# A nanobody against a DUF192 domain

A phenylalanine on one of the target's loops is the landmark of this site, which also takes in a short helical stretch, a proline-cysteine-asparagine loop and several strand residues. The target is a DUF192 domain-containing protein from Pseudomonadota, and the binder is a nanobody.

Target sequence: MRGGRVHFFDGARRVAGLAAQRTETLLERSRGLLGRDPLAAGDGLLITPCNAVHTFGMGYPIDLVYVARDRRVRKIVSGLRPRRLSWCPGAHAVLELAAGAAARLQLNEGLRMEWCDHA

Starting nanobody: QVQLQESGGGLVQAGGSLRLSCAASGSISSIVLMGWYRQAPGKEREFVATITGRGTIDYADSVKGRFTISRDNAKNTVYLQMNSLKPEDTAVYYCAVYAVDRSEEDRPGLYWGQGTQVTVSS

Computed backbone of the complex, before any changes:
Amino acid sequence: MRGGRVHFFDGARRVAGLAAQRTETLLERSRGLLGRDPLAAGDGLLITPCNAVHTFGMGYPIDLVYVARDRRVRKIVSGLRPRRLSWCPGAHAVLELAAGAAARLQLNEGLRMEWCDHA
Amino acid sequence: QVQLQESGGGLVQAGGSLRLSCAASGSISSIVLMGWYRQAPGKEREFVATITGRGTIDYADSVKGRFTISRDNAKNTVYLQMNSLKPEDTAVYYCAVYAVDRSEEDRPGLYWGQGTQVTVSS
């Protein structure tokens, strides 16, 4: 895992940001949040490369933000419950958030997502 | 690339049995989960059963006790034994595989089979 921040832009204007961890290994990408405490409301997990998520073995819902190679948000899933599959064929990365966080941050499809390592 | 080959569908009378198979092949680093979904005409694709690489099994309530999912890890193949079939089980059944694809930068992804028709007549 690598720490940093995620920022969302509407054109040149930054509209949201949050602290996040980014996956670095195959094992991290395949596990996602399994076996971890729930994310804090202001934190995210960026899984890359990735275009699908499963919640079998989880005990709580999550929000998902799917992002394509061009860094555009393609799909947002709010409150994905345990025992579900979710996918976005055009995505290259998935940002996992606490349930409700995507709405709280007012995220929508078409925004551009940028990753910044810790400064 | 990951490729899925489904088989075993067909026409059967109510109360009968069918066994579906789905073999995964290609550029697989690991298979995290395999399962079955189904879609009846005019309805959304719905969950039927899953099995993880560690053997944890989950079923939809509507098929518990009648369907059995199993997995042959040596062949990367998942099976669905469907017993006591009802007309309500009529659907296209899709294999779903959640796997790490070596040809896609070792990304986890979800792969779907092309579907196999199951028709249960009364």

Numbering runs sequentially along each chain rather than following an antibody scheme, and every replacement is in the binder. All structures and binding effects here are computed and would need experiments to confirm them.

## 1. A96V

Binder Ala96, at the base of CDR3, only grazes target Leu85. Introduce A96V and you get a predicted improvement in binding, so it becomes the running best. Valine packs against Leu85, its extra methyl groups probably filling space that alanine leaves open.

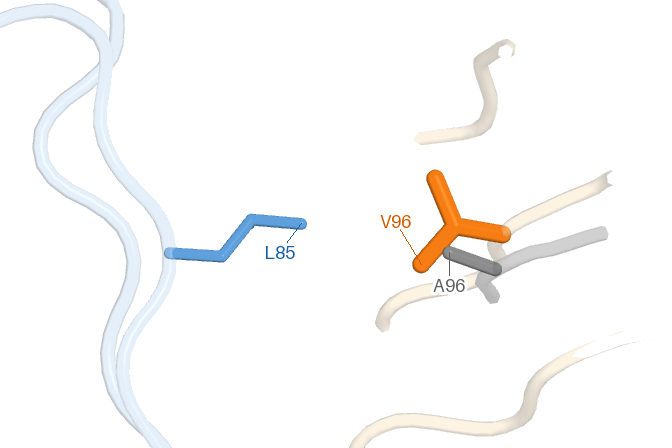
A96V beside target Leu85, with the old side chain gray, the new one orange and target residues blue. Only one of the repeated predictions is pictured each time, with dashes for its possible hydrogen bonds; the text counts only contacts that most of the models share.

## 2. S29D/Y59F/R107K

Binder Ser29 brushes target Leu26, Tyr59 hydrogen-bonds through its backbone to target Arg83, and Arg107 rests on target Pro49. The combination probably impairs binding and is dropped. All three positions keep their contacts, though binder Asp106 leaves Leu26. The contacts single out no culprit.

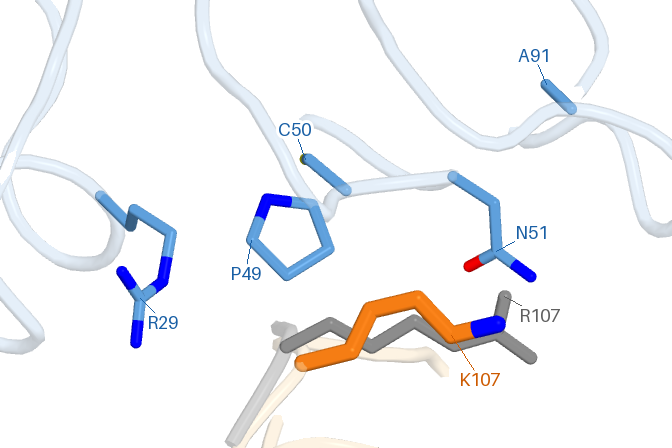
R107K with target Arg29, Pro49, Cys50, Asn51 and Ala91.

## 3. S29T/D58E/Y98E

Binder Ser29 skims target Leu26, and Asp58 lies on target Phe56 while pairing with Arg83. Tyr98 covers target Ala52, Val53 and His54 and hydrogen-bonds to the Ala52 backbone. Against the running best, this design likely loses on binding.

Thr29 packs on Leu26, and Glu58 keeps the salt bridge and reaches the target Gly57 backbone, but Glu98 retains only its Ala52 packing. A carboxylate may suit this largely nonpolar strand poorly, although its effect is not isolated.

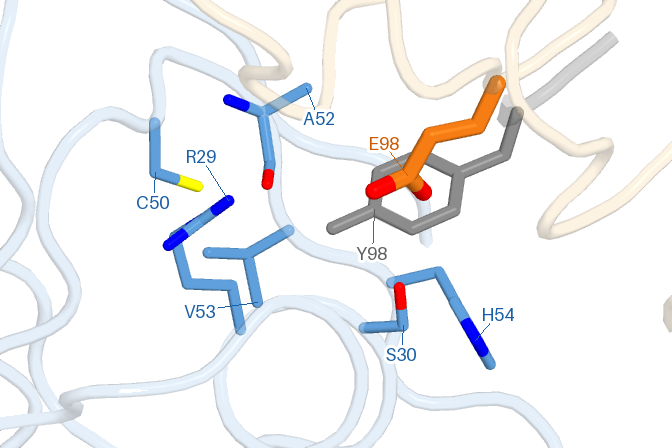
Y98E near target Ala52, Val53 and His54.

## 4. V32D/Y98I/P108R

Binder Val32 lightly touches target Ser30 and His54, Tyr98 spans target Ala52 to His54, and Pro108 sits on target Arg29 and Cys50. These replacements seem to help predicted binding, and all are carried forward.

Asp32 hydrogen-bonds to His54, and Ile98 packs on it. Arg108 bonds to the Arg29 backbone and pairs backbone to backbone with target Pro49 and Asn51. Removing proline frees an amide hydrogen, which plausibly allows that pairing, but the credit belongs to the set.

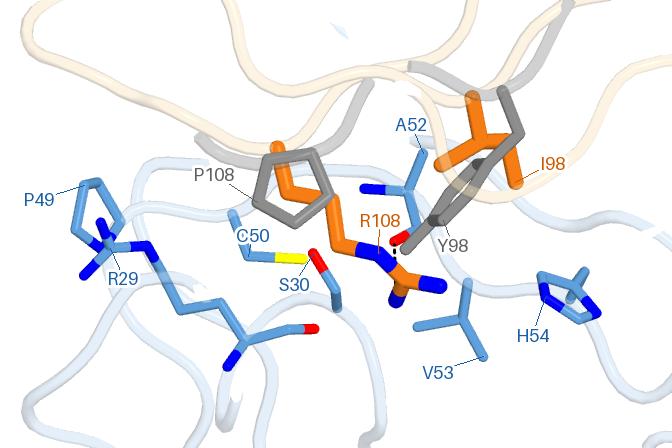
P108R and Y98I with target Arg29, Pro49, Cys50 and His54.

## 5. L33R/R54I/I98P

Binder Leu33 packs on target His54 and Phe56, Ile98 also meets His54, and Arg54 sits near the like charge of target Arg31. Compared with the running best, the design gives far looser predicted binding and is discarded. It cannot be placed reliably on the target, so there are no new contacts to read. A charge against Phe56 and a proline within CDR3 are both reasonable suspects.

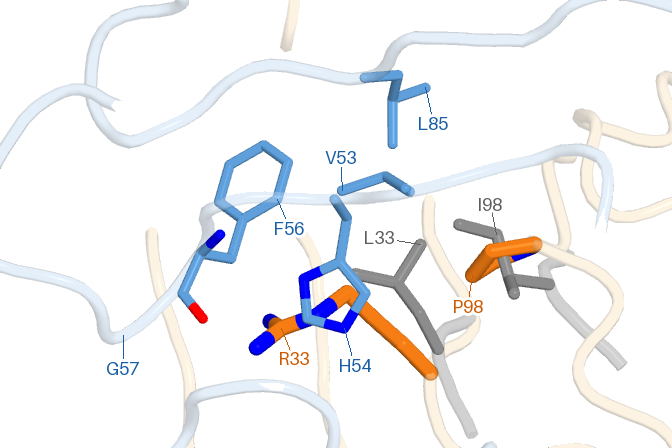
L33R and I98P laid onto the earlier design's pose, near target His54, Phe56 and Leu85.

## 6. D58N/R107S

Binder Asp58 packs on target Phe56 and forms a salt bridge with Arg83, while Arg107 lies along target Pro49, Cys50 and Asn51. Predicted affinity falls below that of the running best. Neutral Asn58 keeps only Phe56, and short Ser107 only Pro49. Either the missing charge pair or the reduced loop coverage could account for the drop.

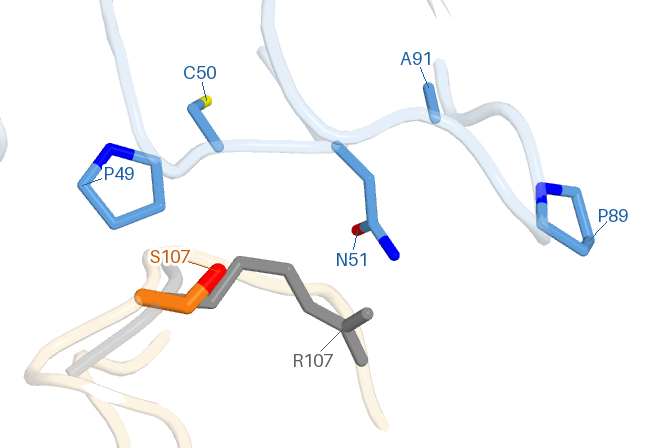
R107S with target Pro49, Cys50, Asn51 and Ala91.

## 7. V100H/R107K

Binder Val100 touches target Leu26, and Arg107 covers target Pro49 through Asn51. Introduce V100H/R107K and modelled binding improves, making this the running best.

His100 spreads across target Leu26, Arg29 and Ser30. Lys107 keeps the loop contacts and adds a hydrogen bond to the target Ala91 backbone. Binder Asp32 switches from target His54 to Ser30, and Glu105 loses its salt bridge to target Arg69. Broader coverage of the helix may explain the gain, since R107K also appears in the weaker design 2.

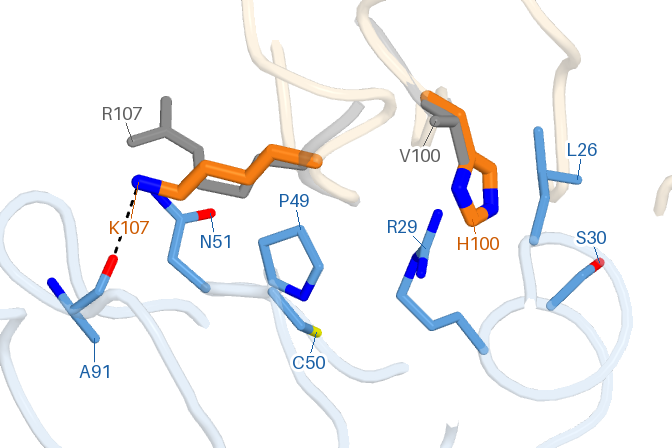
R107K and V100H with target Leu26, Arg29, Ser30, Pro49 and Ala91.

## 8. Y59L/D106G/R108H

Binder Tyr59 and Asp106 make backbone hydrogen bonds to target Arg83 and Arg29 respectively, and Asp106 also packs on Leu26. Arg108 pairs with the target's Pro49 loop. The probable result is a large impairment, so the set is dropped.

Those hydrogen bonds all survive, while Gly106 loses Leu26 and binder Leu33 loses target Leu85. Such modest changes hardly explain so large a fall, though glycine may make CDR3 costlier to order.

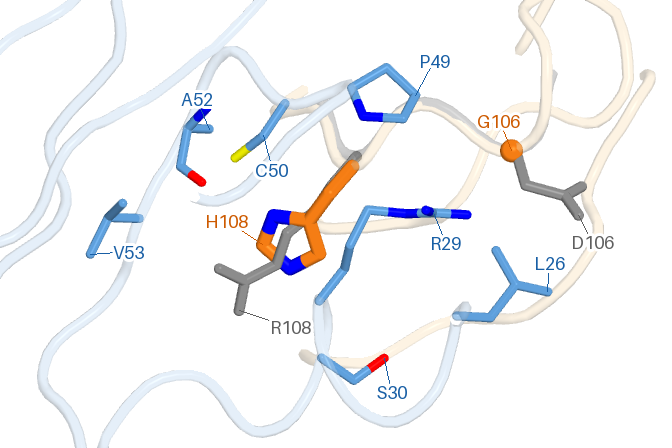
R108H and D106G with target Leu26, Arg29, Pro49, Cys50 and Ala52.

## 9. I98P

Binder Ile98 packs on target His54. Against the running best, I98P alone likely loses on binding. Proline still touches His54, but binder Leu33 parts from target Leu85 and Arg108 loses a hydrogen bond to the target Ala52 backbone. Proline's constrained backbone may disturb the base of CDR3, which could also contribute in design 5.

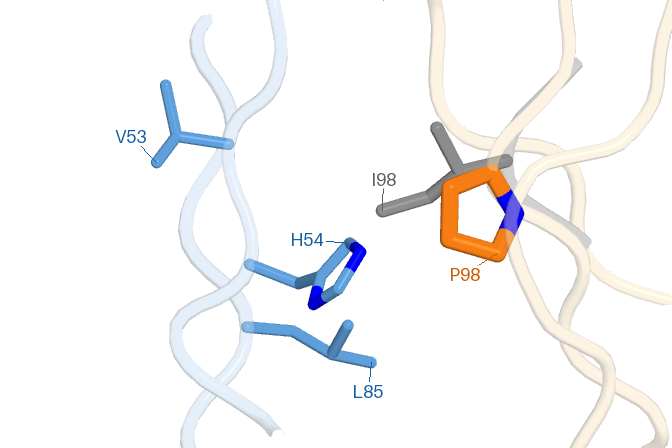
I98P with target Val53, His54 and Leu85.

## 10. D32V/K107R/R108L

Binder Asp32 hydrogen-bonds to target Ser30, Lys107 to the target Ala91 backbone, and Arg108 to the target Ala52 backbone. Replacing them together seems not to matter for predicted binding, and the running best stands.

Those bonds disappear, but the packing persists and binder Glu105 regains target Arg69. Leu108 still pairs with the backbone of target Pro49 and Asn51, suggesting that position 108 needs no positive charge.

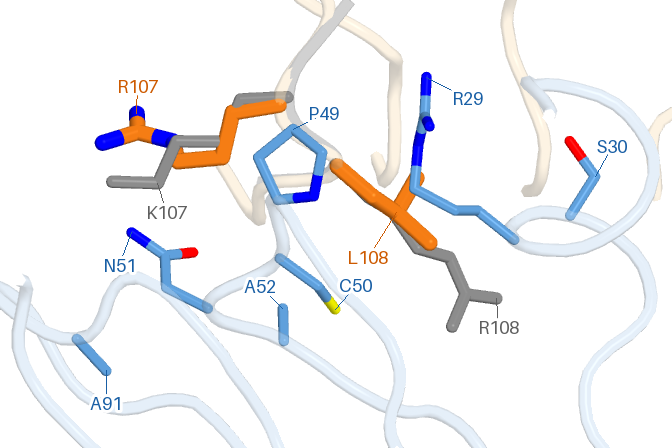
R108L and K107R with target Arg29, Pro49, Cys50, Asn51, Ala52 and Ala91.

## 11. R54K

Binder Arg54, in CDR2, now just skirts target Leu34 and Gly35. R54K produces equivalent predicted binding and is not kept. Lysine makes no lasting contact, as befits a position at the rim of the interface.

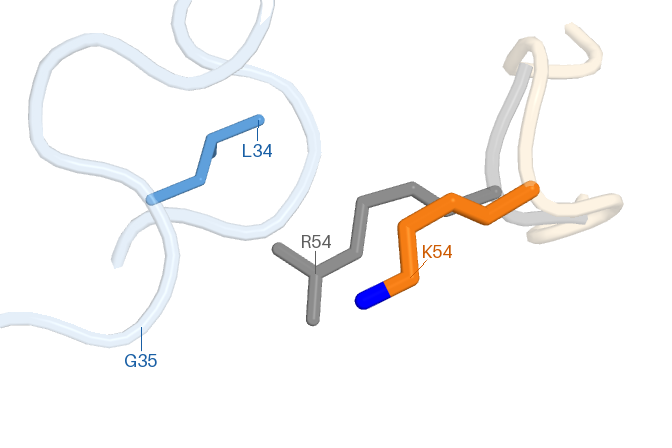
R54K near target Leu34 and Gly35.

## 12. L110I

Binder Leu110 packs on target Leu85 and Trp87. With L110I, predicted affinity stays about level with the running best, which remains in place. Isoleucine keeps both partners and adds target Ala52, while binder Arg108 loses its bond to that residue. The greasy patch apparently accepts either isomer.

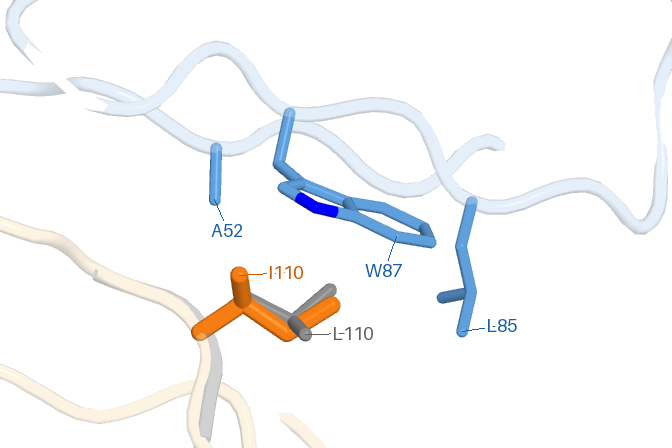
L110I with target Ala52, Leu85 and Trp87.

## 13. S30P

Binder Ser30, in CDR1, makes glancing contact with target Leu26. Introduce S30P and you get no clear shift in computed binding, so serine stays. Proline packs on Leu26, but binder His100 loses its packing on target Arg29, and the two effects may cancel.

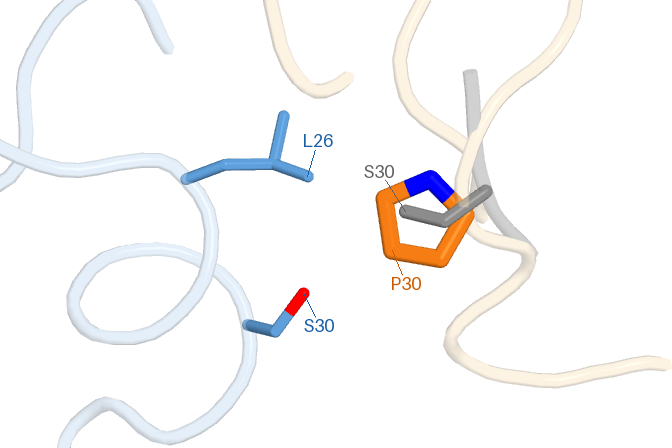
S30P in the binder beside target Leu26 and Ser30.

## 14. D106E

Binder Asp106 packs on target Leu26 and hydrogen-bonds through its backbone to target Arg29. D106E is probably a wash and is not adopted. The longer glutamate keeps both interactions and adds a salt bridge to Arg29. If that pair is exposed to water, it may barely repay the cost of immobilizing flexible side chains.

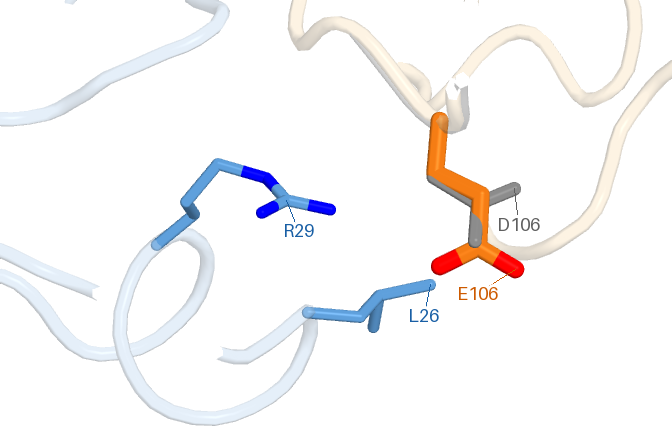
D106E with target Leu26 and Arg29.

## 15. D32G/R108K/G109P

Binder Asp32 bonds to target Ser30, Arg108 pairs with target Pro49 and Asn51, and Gly109 grazes target Asn51 and Ala52. Against the running best, this design likely loses on binding by a wide margin.

Pro109 packs on Ala52, but Gly32 leaves Ser30 and Lys108 gives up the backbone pairing. Binder Asp106 and Lys107 also lose their hydrogen bonds. Since position 108 keeps its pairing as histidine or leucine, proline at 109 is the likelier source of distortion, though it is not tested alone.

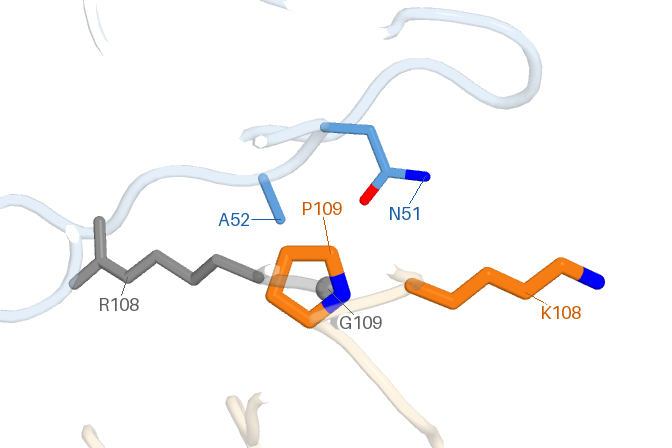
R108K and G109P near target Asn51 and Ala52, with the old binder laid onto the new pose.

## 16. S30T/L110I

Binder Ser30 brushes target Leu26, and Leu110 rests on target Leu85 and Trp87. The pair seems to make little difference to predicted binding and is left behind. Thr30 and neighboring binder Ser29 now pack on Leu26, and Ile110 again reaches target Ala52. As in design 13, extra CDR1 packing at this edge appears to buy little.

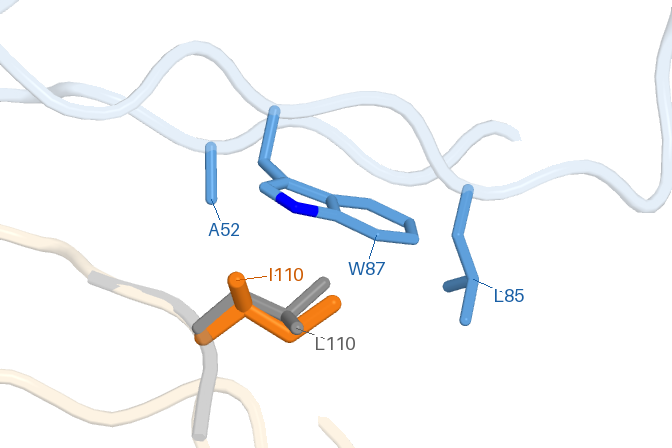
L110I against target Ala52, Leu85 and Trp87.

## 17. S29G/T50S/R108I

Binder Ser29 skims target Leu26, Thr50 packs on target Phe56, and Arg108 bonds to the backbone of target Pro49, Asn51 and Ala52. The design produces predicted binding about equal to the running best, which is retained.

Gly29 drifts out of contact, while Ser50 still meets Phe56. Ile108 loses the Ala52 bond but packs on target Arg29, Leu33 and Cys50 and preserves the Pro49 and Asn51 pairing, again pointing to the main chain as this position's main contribution.

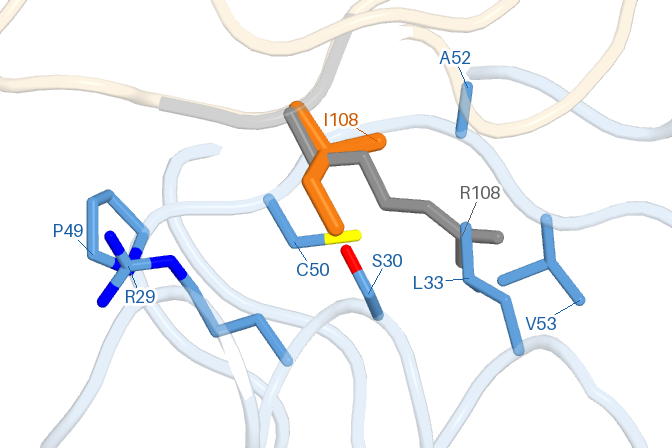
R108I with target Arg29, Leu33, Pro49, Cys50 and Ala52.

## What this target wants

The overall best is design 7, which carries V32D/A96V/Y98I/V100H/R107K/P108R. It is predicted to bind far better than the starting nanobody, with a confidently modelled interface.

Final nanobody: QVQLQESGGGLVQAGGSLRLSCAASGSISSIDLMGWYRQAPGKEREFVATITGRGTIDYADSVKGRFTISRDNAKNTVYLQMNSLKPEDTAVYYCVVIAHDRSEEDKRGLYWGQGTQVTVSS

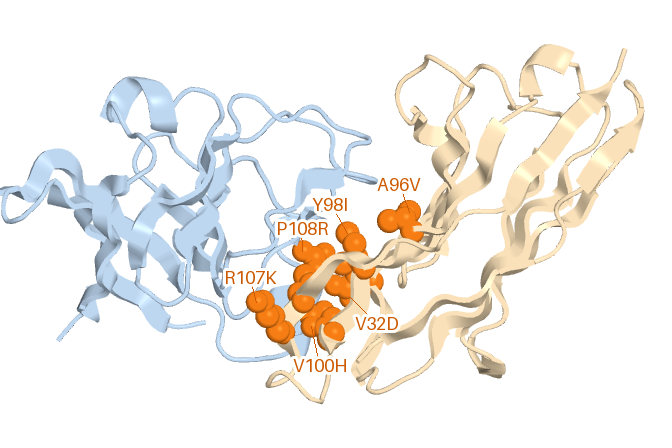
The final complex, with the target pale blue, the binder pale orange and side chains that differ from the start as orange spheres.

The predictions favor nonpolar cover for the target's Phe56, Leu85 and Trp87. Binder Leu33, Phe47 and Thr50 surround Phe56, while Leu33, Tyr37, Val96, Leu110 and Trp112 share the Leu85 and Trp87 patch. Valine at 96 is the only gain traced to a single replacement. The best design also places isoleucine at 98 against target His54, an acid at 58 opposite target Arg83, and histidine at 100 along the helix.

At the target's Pro49 to Asn51 loop, the models favor a long basic side chain at binder 107 and backbone pairing from 108, where arginine, leucine and isoleucine all serve. Extra packing from binder 30 or a salt bridge from 106 brings no clear predicted benefit. Proline at 98 is disfavored on its own. With less certainty, because they come in combinations, the predictions also argue against a charge at binder 33 or 98, a neutral residue at 58, serine at 107, glycine at 106 and proline at 109.